A minibinder for an SH3 domain-containing protein from Sulfurimonas

Target, the Sulfurimonas SH3 domain-containing protein: MRLLFTLFLLFCFAYSNEIQRIEDIAKDISKLRLESEKCKKELTNSRKLSEENRELQNRVQELEKLVKKQEILLKTKENSEKNLLIYSNRCEEESPFPELMMKDEYTKKPFSRNEIITFKASAFRLKTDSVIYDAANGKKIDLWEKGTSFTSNSMMDGWIKISGYFVKRKWKKAQKELWVKSAQTIKR

Starting binder: GKSLEELEDEYEDMMLAAFVNYMRSVQEAERQGLATEEVLAELEREMERTFEEIEREFERAVA

Here is the predicted structure of the unmutated complex.
């Protein structure tokens, strides 16, 4: 009888210890699940914030682009009004834009032989009756009178490309390549 | 009074300046990577508006 009671108590004690271990493991699992859930939420929140930051950066870039477009348009309108008010004074050396073409200096040392240089658009006039060509070193396609006014923003060594010109008070945009020898031109 | 020749010279000068302004604006838009179809169209409209103003001023001066 005593031996049986002692074995029963040992068995109950062993079962209590196993239950405690199971409860401890269950607690550990629950804690790990809670921590995992917390980590998932933080990761999701971090991704959301990263996406919002990216979208805001894109929007800032778009707004900066729009502001720059508005600045160009505003400056164009200001120059148009200034030109209409002053007519021909030509004392307007202030450019609202930075010098875009670092090569608008004709006196800059040698061109490469076939290099086309872009420069700040300007008005020119023929010093003499001049042959017009279809390309630099190309074929004669016309003869224009002394005093003909034209605009240009491109040149090669010895040649100026015509972008637009006047004939009998009519402005004409060049619809094909028109070139003239630079020695026959003067800047207006 | 100015002579007709003087008025025609001023007209030509104003038209040249307007087109040069347009060209420089296009060059600036291209430099900034903003030469979209929309921007170029707006610049062209401004040039055309300026041409119309110059035509009106010339007509008034000749009348």
């Amino acid at each position: 009888m005593r031996l049986l009671f002692t074995l029963f108590l040992l068995f109950c004690f062993a079962y209590s210890n196993e239950i405690q271990r199971i409860e401890d493991i269950a607690k550990d699992i629950s804690k790990l699940r809670l921590e995992s859930e917390k980590c998932k939420k933080e990761l999701t929140n971090s991704r959301k914030l990263s996406e919002e930051n990216r979208e805001l950066q894109n929007r800032v870039q778009e707004l900066e682009k729009l502001v720059k477009k508005q600045e160009i348009l505003l400056k164009t309108k200001e120059n148009s009004e200034k030109n209409l008010l002053i007519y021909s004074n030509r004392c307007e050396e202030e450019s609202p834009f930075p010098e875009l073409m670092m090569k608008d200096e004709y006196t800059k040392k040698p061109f490469s032989r076939n290099e086309i240089i872009t420069f700040k658009a300007s008005a020119f006039r023929l010093k003499t009756d001049s042959v017009i060509y279809d390309a630099a070193n190309g074929k004669k396609i016309d003869l224009w009178e002394k005093g003909t006014s034209f605009t240009s923003n491109s040149m090669m060594d010895g040649w100026i490309k015509i972008s637009g010109y006047f004939v009998k008070r009519k402005w004409k945009k060049a619809q094909k390549e028109l070139w003239v020898k630079s020695a026959q031109t003067i800047k207006r | 009074g100015k002579s007709l020749e003087e008025l025609e010279d001023e007209y030509e000068d104003m038209m040249l300046a307007a087109f040069v302004n347009y060209m420089r604006s296009v060059q600036e838009a291209e430099r900034q990577g903003l030469a979209t179809e929309e921007v170029l169209a707006e610049l062209e409209r401004e040039m055309e508006r300026t041409f119309e103003e110059i035509e009106r001023e010339f007509e008034r001066a000749v009348a």

All structures and binding effects described here are computed, not measured.

The first candidate changes the binder's Y to G at position 11, N to H at 21, R to F at 24 and L to M at 43. Predicted affinity is far lower, with no reliable pose. Originally, Y11 lies against target R169, N21 hydrogen-bonds to target T76, N79 and S80, R24 to the target's A121 backbone, and L43 touches target L73 and T76. No single substitution can be blamed.

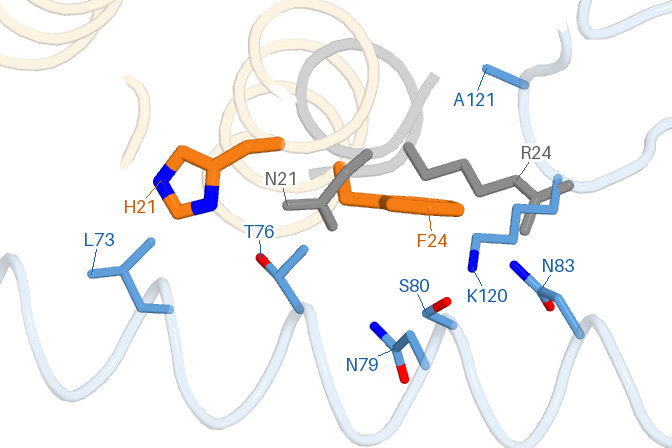
R to F at 24 and N to H at 21 with target N79, S80, K120 and A121; old side chains are gray, new ones orange and target residues blue. Throughout, dashed lines are the polar contacts of just the one model drawn; the text goes by what most predictions agree on, which may be fewer bonds.

With F to Y at position 19, in the binder's first helix, predicted affinity is higher. Both rings rest against target T151 and W171, so the contacts do not explain the gain, though the hydroxyl may suit a partly polar site. This candidate becomes the parent, the design that subsequent substitutions build on.

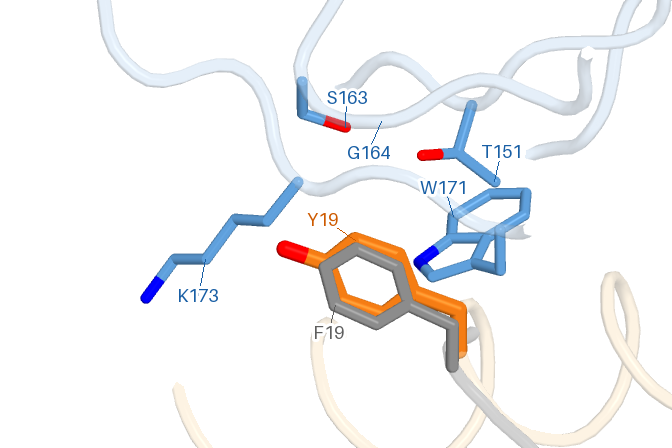
F to Y at 19 with target T151 and W171.

D to E at position 13 leaves predicted affinity about level. The longer acid keeps the salt bridge to target R188 and trades contact with target F97 for a bridge to R90. The parent stays.

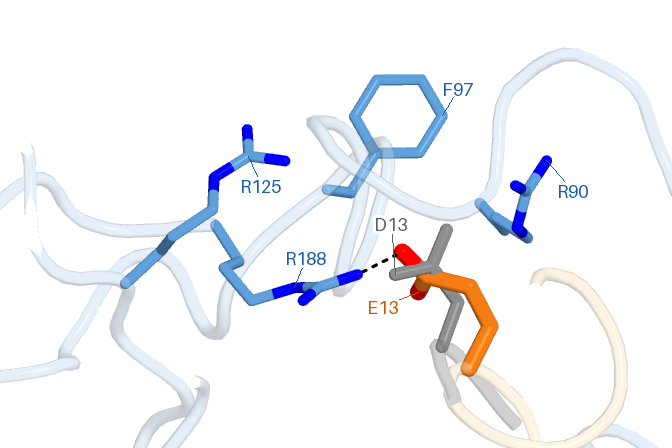
D to E at 13 with target R90, F97 and R188.

A candidate combining E to D at position 8, D to L at 13, M to E at 23 and Q to Y at 27 comes out behind in the prediction. D8 forms a salt bridge with target R169, but L13 cannot do so with R188. Binder E23 retains only A121 from methionine's target pocket of A121, S152, N153 and S163. Binder Y27 loses glutamine's hydrogen bonds to the target backbone at F119 and A121. Any of these losses could contribute.

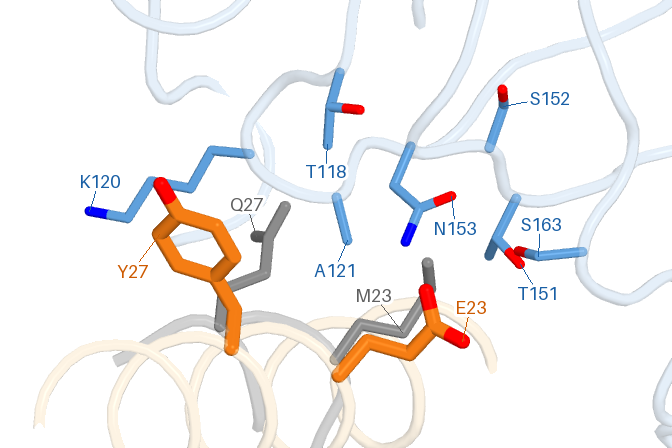
M to E at 23 and Q to Y at 27 with target A121, S152, N153 and S163.

Alone, E to D at position 8 is neither favored nor disfavored by the calculation, and is set aside. The shorter acid pairs with target R169, which glutamate lay against, so it probably did not cause the preceding setback.

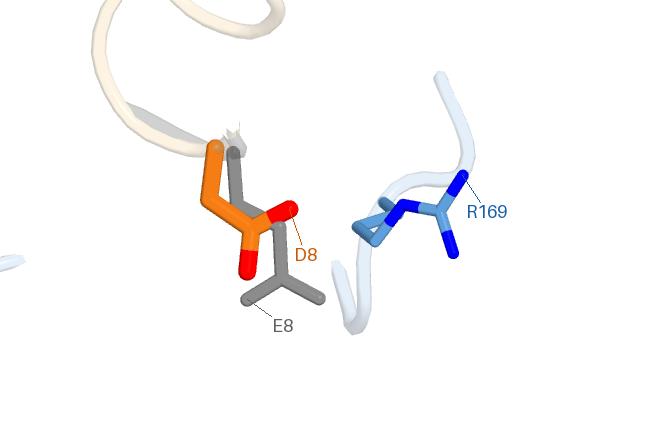
E to D at 8 with target R169.

K to Q at position 2, E to T at 12, M to S at 23 and Q to L at 32 are together strongly disfavored by the calculation. No dependable pose emerges. In the parent, K2 sits near the like-charged target R90 and Q32 only grazes the target's long helix. E12 touches target F166 and M23 fills its pocket, making those two shortened side chains the likelier culprits.

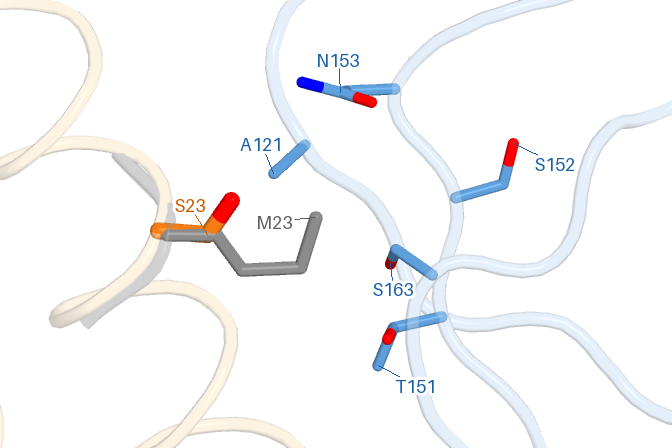
M to S at 23 with target A121, S152, N153 and S163.

In the binder's second helix, L to Y at position 43 comes out roughly even in the prediction. Leucine contacts target L73 and T76, whereas tyrosine just brushes L73. The pose moves and binder N21 loses its bonds to target N79 and S80, while binder L16 gains target A123. The parent is retained.

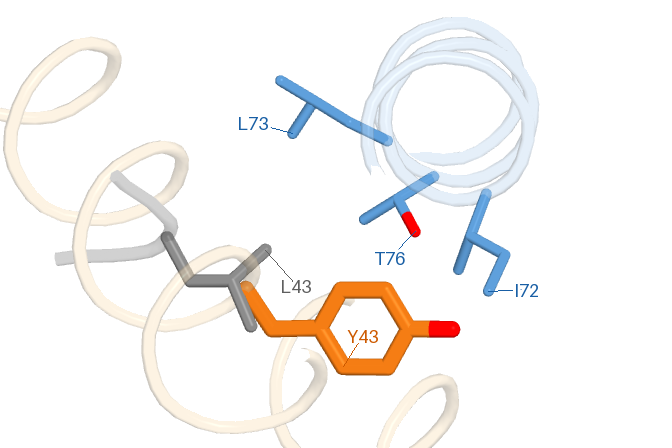
L to Y at 43 with target I72, L73 and T76.

For L to F at position 43, predicted affinity again hardly changes. The ring covers target I72 as well as L73 and T76, suggesting that this greasy patch accepts extra bulk without rewarding it. Leucine stays.

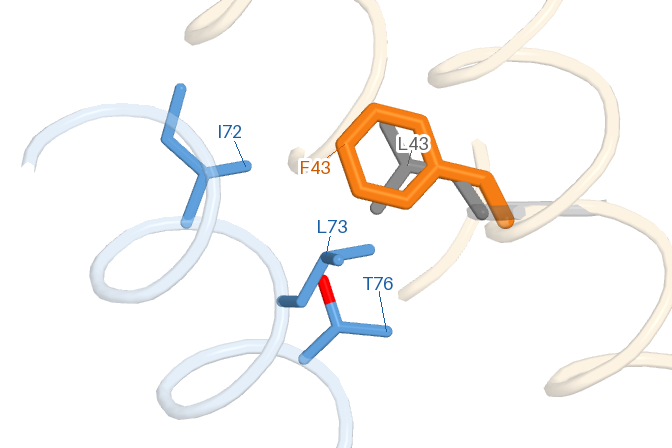
L to F at 43 with target I72, L73 and T76.

V to W at position 20 falls far behind in the prediction and yields no trustworthy pose. Valine, midway along the first helix, sits against target S122 and A123, where there is probably no room for an indole ring.

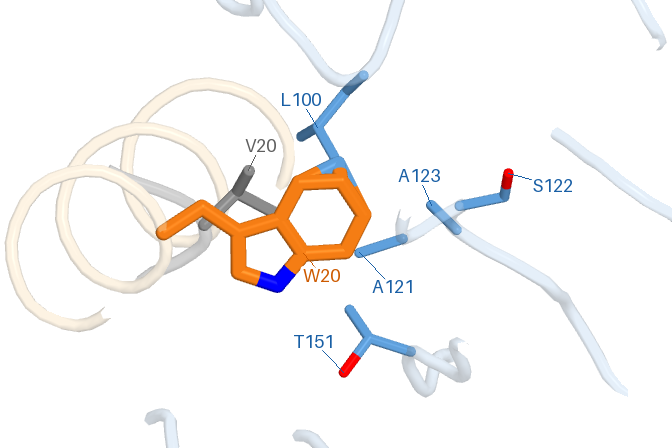
V to W at 20 with target S122, A123 and T151.

Y to L at position 11 is favored by the calculation. Leucine keeps tyrosine's contacts with target F166 and R169, while binder M15 gains target W171 and binder L16 gains target A123. The smaller side chain may let the first helix settle closer. The new parent carries L11 and Y19.

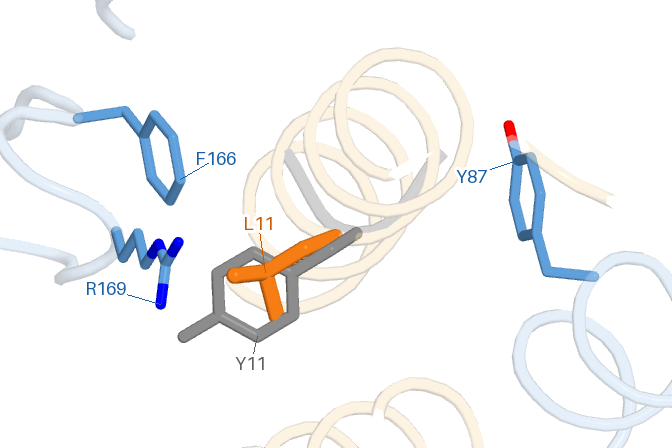
Y to L at 11 with target F166 and R169.

Predicted affinity is essentially unchanged by N to D at position 21. Asparagine's hydrogen bonds to the target's T76 backbone, N79 and S80 give way to a bond with N83. This polar stretch apparently accepts either arrangement, and the parent keeps asparagine.

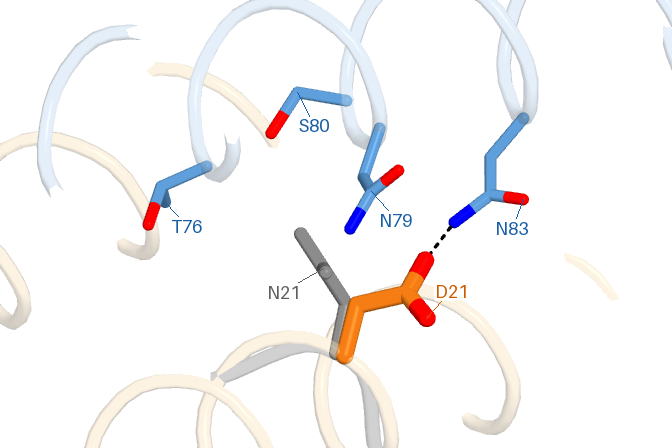
N to D at 21 with target T76, N79, S80 and N83.

F to M at position 51 ties with the parent in the prediction and is not adopted. Flexible methionine meets target W171 as the ring did, and binder E44 gains a salt bridge to target K173.

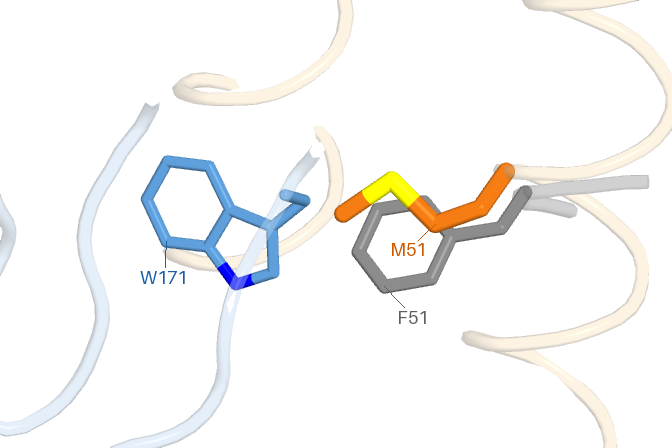
F to M at 51 with target W171.

On the current parent, D to E at position 13 makes little difference to predicted affinity. The bridge to target R188 persists and a contact with target Y87 goes. The parent stands.

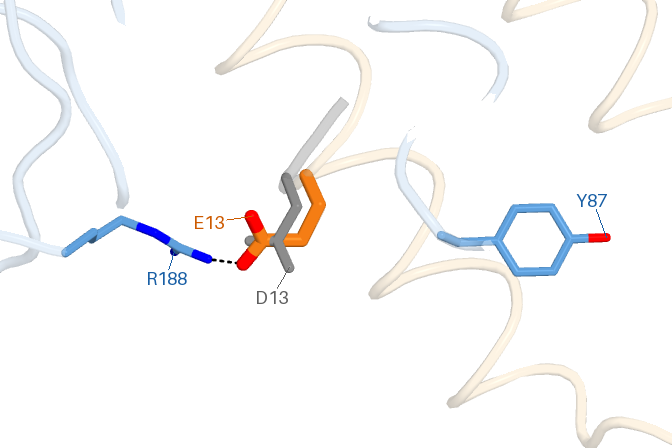
D to E at 13 with target Y87 and R188.

A candidate joining E to D at position 8, D to E at 13, N to D at 21 and F to M at 51 comes out ahead in the prediction. D8 and E13 keep the bridges to target R169 and R188, D21 bonds to target N83, and M51 touches target W171. Binder E44 and E55 gain bridges to target K173 and K170. Each substitution was about neutral alone, so small benefits may be adding up. All four enter the parent.

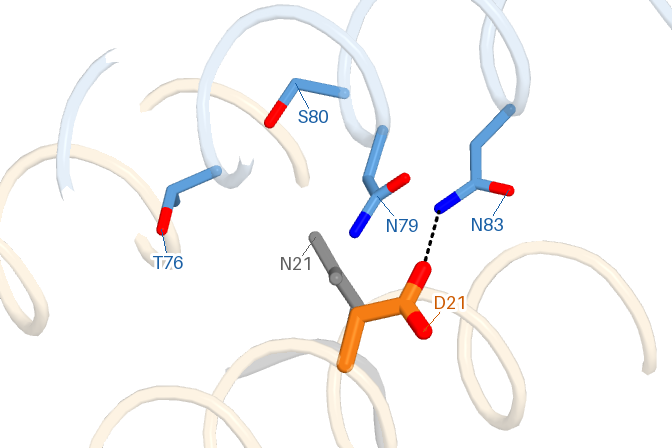
N to D at 21 with target N79 and N83.

With L to S at position 7, Y to Q at 19, R to W at 24 and Q to T at 32, predicted affinity is much lower. Binder positions 7 and 32 lose only glancing contacts. Q19 hydrogen-bonds to target W171 but leaves T151, and W24 stays against target K120 but loses arginine's bond to the A121 backbone. The pose slides, breaking the hydrogen bonds of binder D21 and S25. Positions 19 and 24 are plausible causes, though neither is isolated.

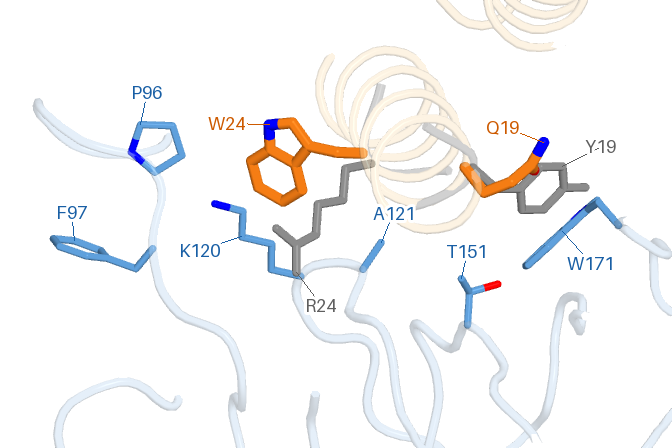
R to W at 24 and Y to Q at 19, the old binder overlaid on the new pose, with target K120, A121, T151 and W171.

The best design is the parent carrying D8, L11, E13, Y19, D21 and M51. Its modelled interface is confident and its predicted affinity far higher than at the start.

Final binder: GKSLEELDDELEEMMLAAYVDYMRSVQEAERQGLATEEVLAELEREMERTMEEIEREFERAVA

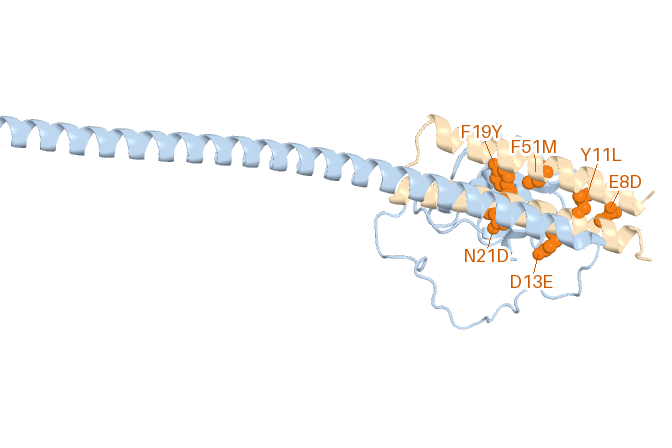
The final complex, target pale blue and binder pale orange, with side chains that differ from the start as orange spheres.

The predictions favor a first helix with a largely hydrophobic face toward the target's strands: leucine over tyrosine at 11 beside F166, tyrosine over phenylalanine at 19 beside T151 and W171, and compact valine at 20. Binder M15, L16 and M51 also gather around target W171. Acids at binder positions 8, 12, 13, 44 and 55 complement the target's R169, R188, K170 and K173. Along the target's helix, position 21 accepts asparagine or aspartate, and 43 tolerates leucine or an aromatic ring.

The calculation disfavors tryptophan at 20. It also seems prudent to preserve binder M23 in its pocket and R24 and Q27 bonded to the target backbone, although these were replaced only in groups, all of which fell behind.